# Tuning a nanobody against an Albugo dynein light chain

The target is a dynein light chain from Albugo, and the binder is a nanobody, a single antibody domain whose three main recognition loops are CDR1, CDR2 and CDR3.

Target sequence: MSAFEVASYFWKGFFFDEMHGESKYEFRQVKDEVEIVVQKAISKVIDGQEYDHIKANDCIQNVLKVCIDELKQVSTNFKFIVTCHFQQRKGAALESHSSVYWDEDTDGSCVITWESSSLTAILYVYGLAL

Starting nanobody: QVQLVESGGGLVQAGGSLRLSCAASRRLSSAFTMAWFRQAPGKEREFVAKIEWSDGDTTYGDSVKGRFTISRDKGKNTVYLQMDSLKPEDTAVYYCAAGLGYRDSDSAESFSYWGQGTQVTVSS

The site lies mostly on two helical stretches of the target, Glu33 to Lys44 and Val66 to Val74, which mix charged and hydrophobic side chains. Residues are numbered sequentially along each chain, without an antibody numbering scheme.

All structures and binding effects here are computed, and only experiments could confirm them. Each mutant is made from, and compared with, the best design so far: the incumbent. Mutations always refer to the nanobody.

## 1. F32I and G101A

With F32I in CDR1 and G101A in CDR3, the modelled interface deteriorates sharply. In the starting design, Phe32 rests against the target's Glu33, while Gly101 just grazes its Ile36. The mutant has no reliable binding pose, so we cannot tell whether losing the ring or stiffening the glycine position matters more.

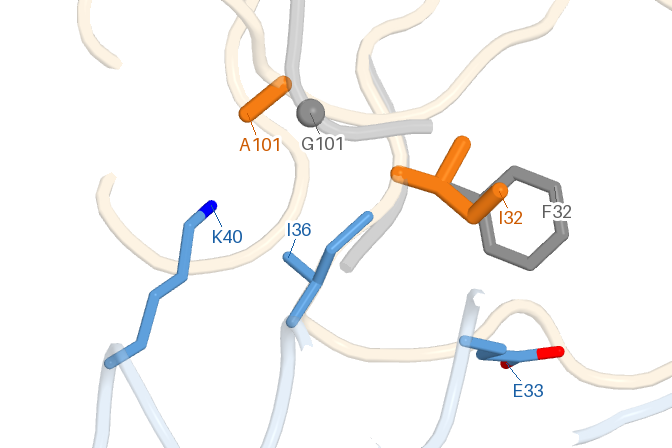
F32I and G101A overlaid on the incumbent's pose near Glu33, Ile36 and Lys40, with old side chains gray, new ones orange and target residues blue. Throughout, dashed lines are the polar contacts of just the one model drawn; the text counts only contacts that most of the models share.

## 2. S54R and L100V

Pairing S54R in CDR2 with L100V in CDR3 makes the modelled interface much worse. Ser54 has no stable contact to lose, but Leu100 leans on the target's Glu33. The shorter valine may fail to reach it, though the mutant's placement is too uncertain to check.

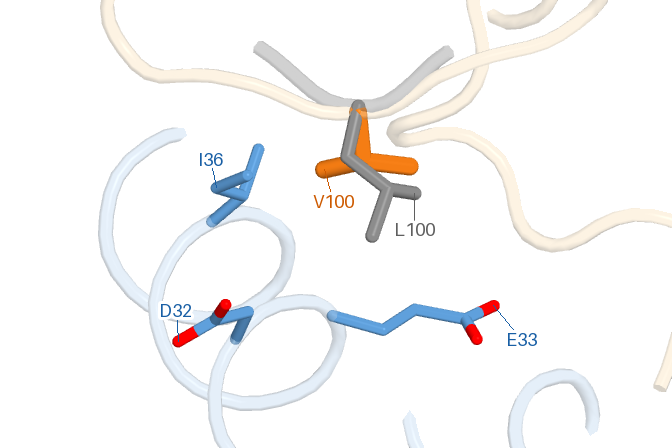
L100V superimposed on the incumbent's pose beside the target's Asp32, Glu33 and Ile36.

## 3. S29R and A31S

Two CDR1 mutations, S29R and A31S, bring a steep deterioration in the modelled interface. Ser29 hydrogen-bonds to the target's Glu33 and sits against Gln73 and Val74, while Ala31 touches Glu33 and Ile36. Arginine could be too bulky here, or serine too polar. No dependable pose emerges to decide.

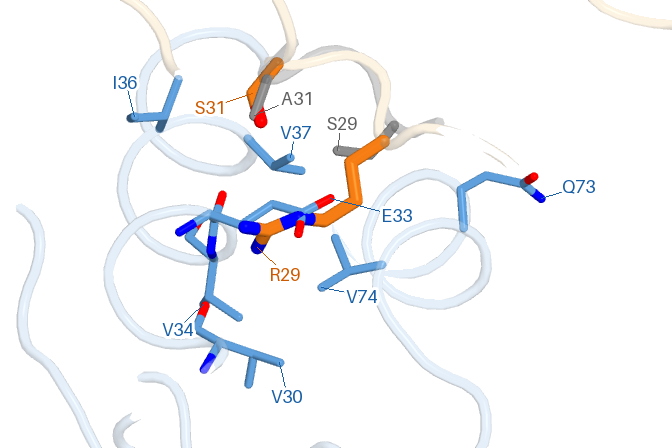
S29R and A31S placed on the incumbent's pose among the target's Glu33, Ile36, Gln73 and Val74.

## 4. R26E and L100P

The modelled interface deteriorates badly under R26E in CDR1 and L100P in CDR3. Arg26 forms a salt bridge with the target's Glu33 and hydrogen-bonds to the backbone of Gln73 and Val74. Glutamate could do neither, and proline may distort the loop where Leu100 meets Glu33. Both are inferences, since the mutant cannot be placed with confidence.

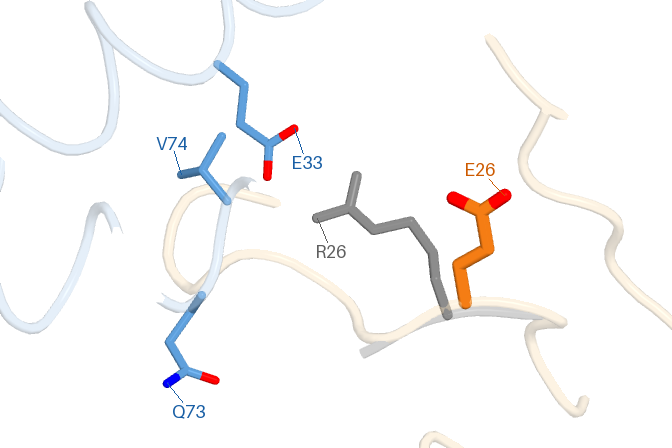
R26E overlaid on the incumbent's pose near the target's Glu33, Gln73 and Val74.

## 5. G101D and D104P

G101D and D104P, both in CDR3, improve the modelled interface. Neither new residue does much directly: Asp101 brushes the target's Ile36 and Lys40, and Pro104, like the aspartate before it, has no lasting contact.

The gain appears at the nanobody's Tyr102, which now lies against the target's Gln39 and Lys40 and hydrogen-bonds to Ser43. Removing a glycine and adding a proline both restrict a backbone, so the pair may hold the loop in a useful shape. This mutant becomes the incumbent.

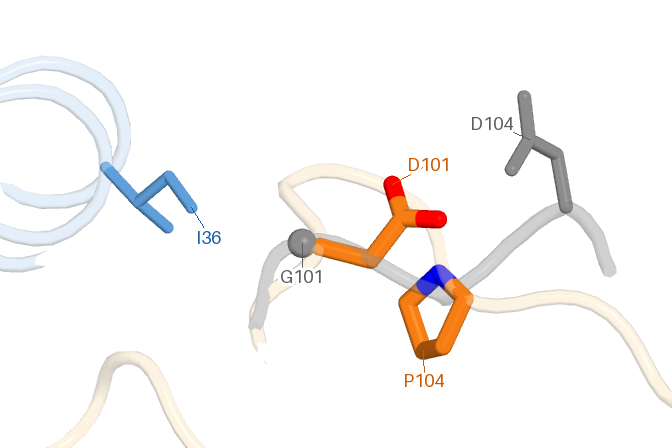
G101D and D104P shown with the target's Ile36.

## 6. S30H and A31G

Combining S30H and A31G in CDR1 causes a large deterioration in the modelled interface. Ser30 hydrogen-bonds to the target's Glu70 and, through its backbone, to Lys40. A rigid histidine ring may fit poorly there, while glycine removes the methyl group that meets Glu33 and Ile36. The mutant finds no convincing pose.

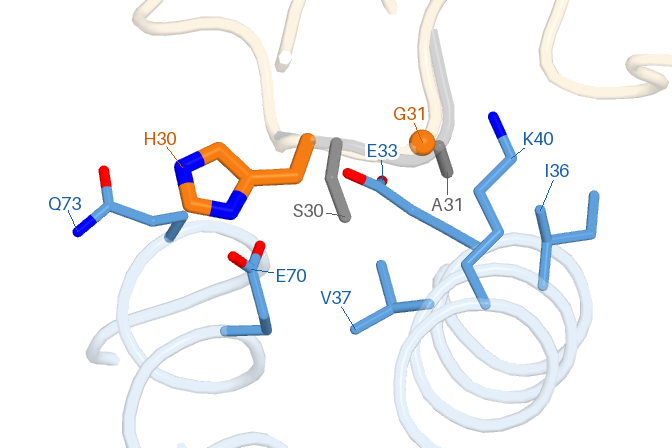
S30H and A31G superimposed on the incumbent's pose near the target's Glu33, Ile36, Lys40 and Glu70.

## 7. R27S and A31G

When A31G comes with R27S, also in CDR1, the modelled interface again deteriorates heavily. Ser27 loses the hydrogen bond Arg27 makes to the target's Gln73. Gly31 trades alanine's packing for a backbone hydrogen bond to the target's Lys40, and the nanobody's Glu52 gains a salt bridge to that lysine. These new polar contacts apparently fail to cover the losses.

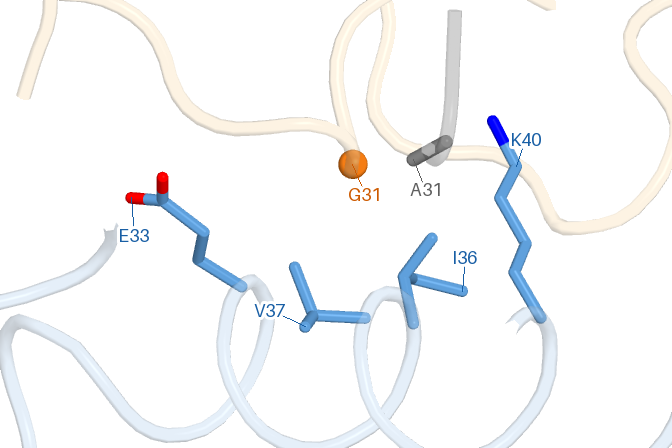
A31G beside the target's Glu33, Ile36, Val37 and Lys40.

## 8. T33A and D101R

T33A in CDR1 and D101R in CDR3 leave the modelled interface far worse. The nanobody's position 33 makes no steady contact with either side chain. Arg101, however, puts a positive charge close to the target's Lys40, where aspartate offered a negative one. Repulsion is a plausible cause, despite new packing by the nanobody's Leu100 on Asp32 and Tyr102 on Ile36.

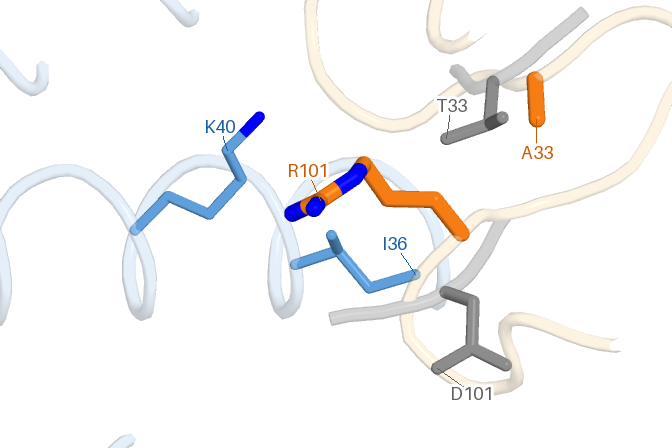
D101R and T33A shown with the target's Ile36 and Lys40.

## 9. A31Y and P104D

A severe deterioration in the modelled interface follows A31Y in CDR1 and P104D in CDR3. Tyrosine needs much more room than Ala31 occupies against the target's Glu33 and Ile36. Pro104 has no stable contact, but reverting it may loosen the loop. Without a trustworthy pose, neither explanation can be singled out.

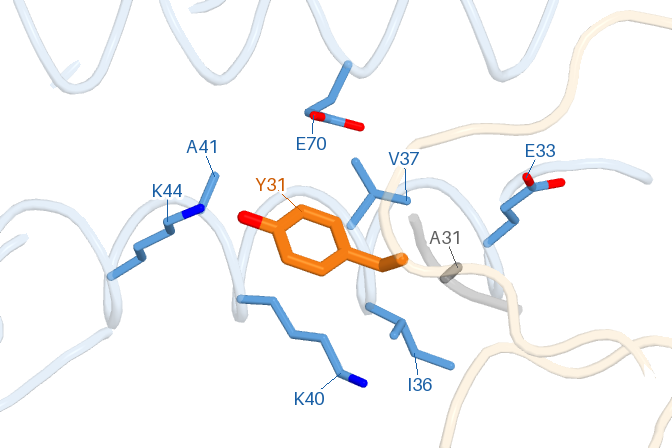
A31Y with the surrounding target residues, including Glu33, Ile36, Val37 and Lys40.

## 10. R26Y and Y102H

With R26Y in CDR1 and Y102H in CDR3, the modelled interface deteriorates drastically. Tyrosine cannot replace Arg26's salt bridge to the target's Glu33. Histidine is shorter than Tyr102 and may struggle to cover Gln39 and Lys40 while reaching Ser43. The mutant's position on the target is unresolved.

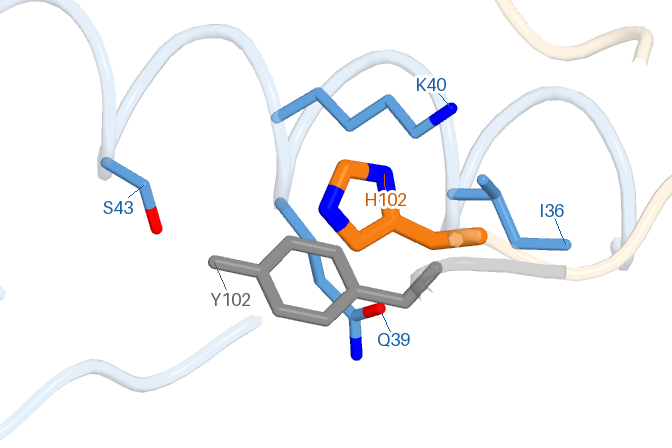
Y102H overlaid on the incumbent's pose near the target's Ile36, Gln39, Lys40 and Ser43.

## 11. F32Y and D101V

The modelled interface deteriorates with F32Y in CDR1 and D101V in CDR3. Tyr32 rests on the target's Glu33 as phenylalanine does, and Val101 only skims Ile36 and Lys40. Meanwhile, the nanobody's Tyr102 picks up Ile36 but loses its hydrogen bond to Ser43. That suggests Asp101 helps position its neighbor, although F32Y could also contribute.

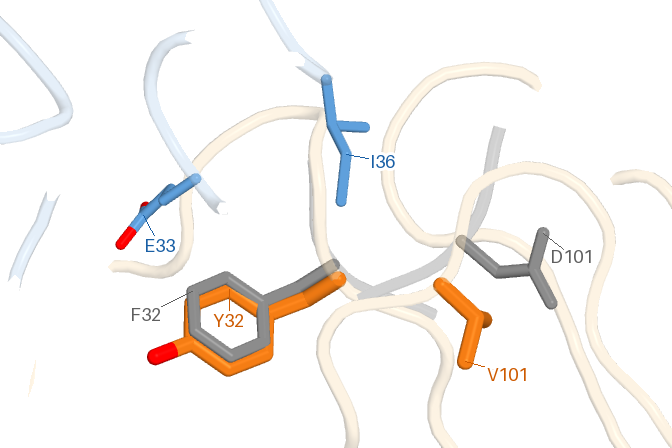
D101V and F32Y beside the target's Glu33 and Ile36.

## 12. S30M and F32W

S30M and F32W, both in CDR1, improve the modelled interface greatly. Met30 gives up serine's side-chain hydrogen bond but nestles against the target's Val37, Lys40, Ala41, Val66 and Glu70, with backbone hydrogen bonds to Lys40 and Glu70. Its flexible, nonpolar chain seems well suited to the space between the helices.

Trp32 keeps the packing on the target's Glu33 and adds a hydrogen bond, which phenylalanine's ring cannot offer. Elsewhere on the nanobody, Asp101 gains a backbone hydrogen bond to Lys40, while Arg27 loses its bond to Gln73. Both mutations carry forward in the new incumbent.

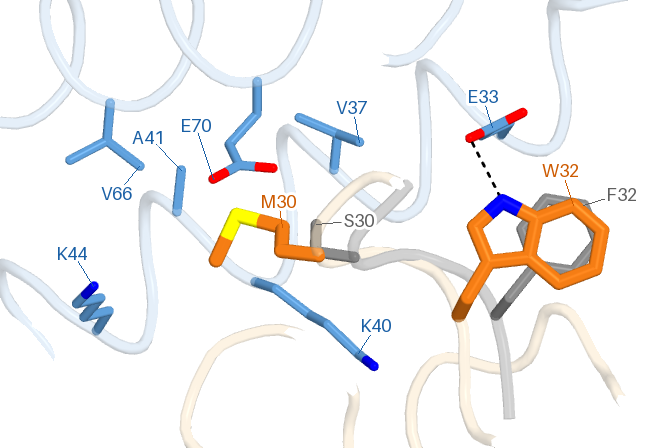
S30M and F32W among the target's Glu33, Val37, Lys40, Ala41, Val66 and Glu70.

## 13. R26W and W32K

Introducing R26W and W32K into CDR1 makes the modelled interface deteriorate steeply. Both original residues engage the target's Glu33, Arg26 by a salt bridge and Trp32 by packing and a hydrogen bond. Although the mutations swap a positive charge and a ring between the positions, no reliable pose survives. Where each group sits appears to matter.

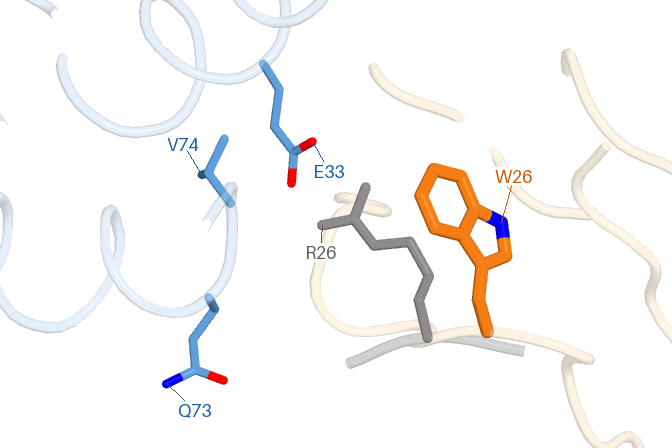
R26W placed on the incumbent's pose near the target's Glu33, Gln73 and Val74.

## 14. L28M and A31G

Under L28M and A31G in CDR1, the modelled interface gets worse. Position 28 hardly reaches the target's Gln73 with either side chain. Ala31 presses on Ile36, whereas Gly31 only brushes Ile36, Val37 and Lys40. The missing methyl is the likelier cause, consistent with the earlier glycine mutants.

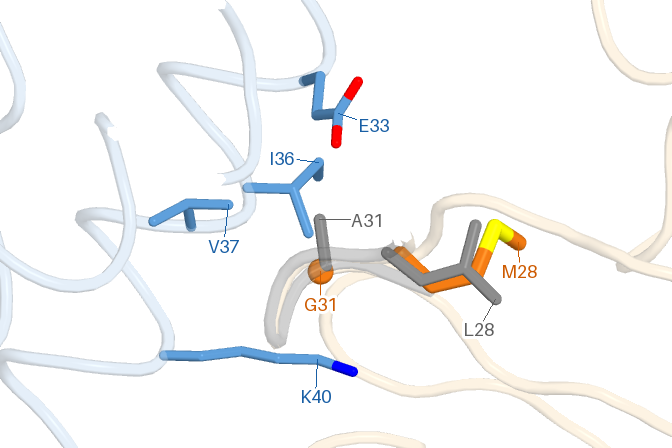
A31G and L28M shown with the target's Glu33, Ile36, Val37 and Lys40.

## 15. S29T and Y102R

S29T in CDR1 and Y102R in CDR3 produce a major deterioration in the modelled interface. Thr29 preserves the hydrogen bond to the target's Glu33 and packs against Val74 as well as Gln73. Arg102 touches Ile36 but abandons tyrosine's contacts with Gln39, Lys40 and Ser43. The pose shifts, and the nanobody's Asp101 loses its backbone bond to Lys40. Losing the tyrosine looks the more damaging change.

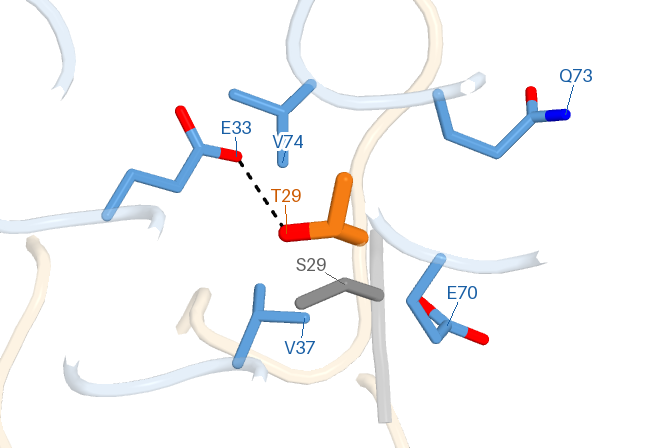
S29T near the target's Glu33, Val37, Glu70, Gln73 and Val74.

## 16. E52V and L100Y

The modelled interface deteriorates substantially with E52V in CDR2 and L100Y in CDR3. Val52 grazes the target's Lys40, as Glu52 does in the incumbent, but lacks the complementary charge. Tyr100 spreads beyond leucine's contact with Glu33 to Asp32 and Ile36. The nanobody's Tyr102 also gains Ile36, while Asp101 loses its backbone bond to Lys40. The extra packing may come at the cost of the loop's alignment.

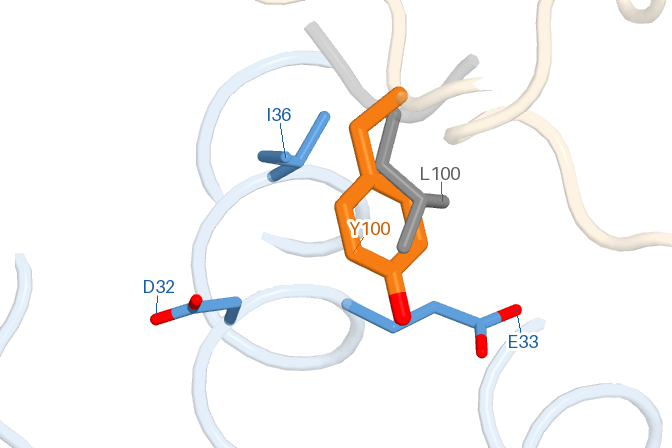
L100Y beside the target's Asp32, Glu33 and Ile36.

## 17. S54F and L100M

With S54F in CDR2 and L100M in CDR3, the modelled interface improves. Ser54 scarcely reaches the target's Lys44 and Glu70, but Phe54 lies against both. Charged side chains have hydrocarbon stems that a ring can cover. Met100 keeps leucine's contact with Glu33.

Other nanobody residues gain too: Met30 reaches the target's Lys44, Asp55 forms a salt bridge with it, and Ala31's backbone hydrogen-bonds to Lys40. The contacts point toward Phe54, though it is not tested alone. This mutant takes over as incumbent.

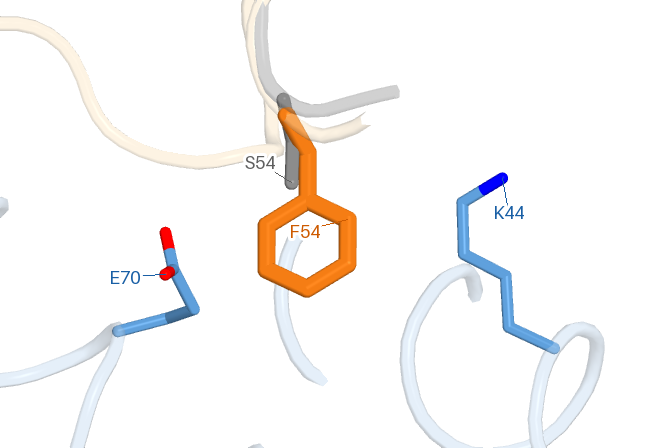
S54F beside the target's Lys44 and Glu70.

## 18. M30S and M100L

Reverting with M30S in CDR1 and M100L in CDR3 makes the modelled interface deteriorate sharply. Leu100 still meets the target's Glu33. Ser30 hydrogen-bonds to Lys40 and Glu70 but loses methionine's broad packing between the helices. The nanobody's Ala31 and Glu52 also lose their bonds to Lys40, and Phe54 loses contact with Lys44. Met30 therefore seems to support its neighbors as well as fill space.

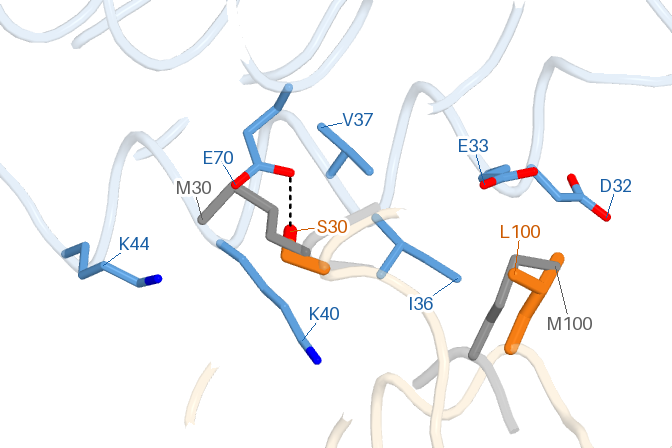
M30S and M100L with the target's Glu33, Val37, Lys40, Lys44 and Glu70.

## What this target wants

The best design overall is mutant 17, carrying S30M, F32W, S54F, L100M, G101D and D104P. Its modelled interface is far better than the starting one, and its pose is predicted with confidence.

Final nanobody: QVQLVESGGGLVQAGGSLRLSCAASRRLSMAWTMAWFRQAPGKEREFVAKIEWFDGDTTYGDSVKGRFTISRDKGKNTVYLQMDSLKPEDTAVYYCAAGMDYRPSDSAESFSYWGQGTQVTVSS

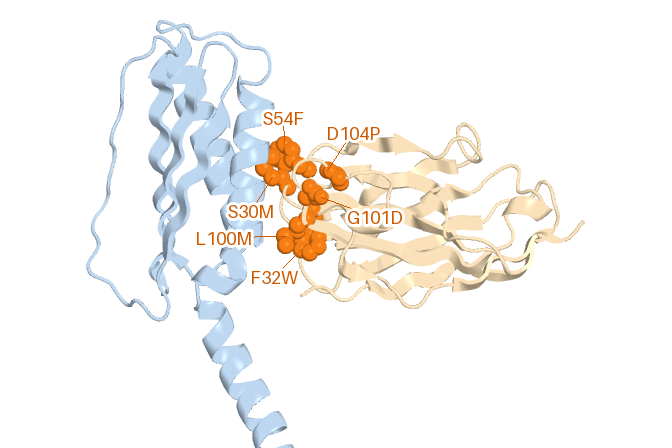
The final complex, with the target pale blue, the nanobody pale orange and side chains that differ from the start as orange spheres.

The predictions favor a flexible hydrophobic side chain between the target's helices, supplied by Met30, with a small alanine at position 31 against Ile36. Around the target's Glu33, they favor Arg26 for charge pairing, Ser29 and Trp32 for hydrogen bonds, and methionine or leucine at position 100 for packing.

Near the target's Lys40 and Lys44, the favored nanobody is acidic and aromatic. Glu52 and Asp55 form salt bridges, Phe54 covers Lys44 and Glu70, and Tyr102 lies along Gln39 and Lys40 to reach Ser43, apparently helped by Asp101 and Pro104.

The predictions disfavor replacing Arg26 or Tyr102, placing positive charge near the target's Lys40, shrinking Met30 to serine, and changing Ala31 to glycine, serine or tyrosine. Because every mutant carries a pair of mutations, these preferences for individual positions remain inferences.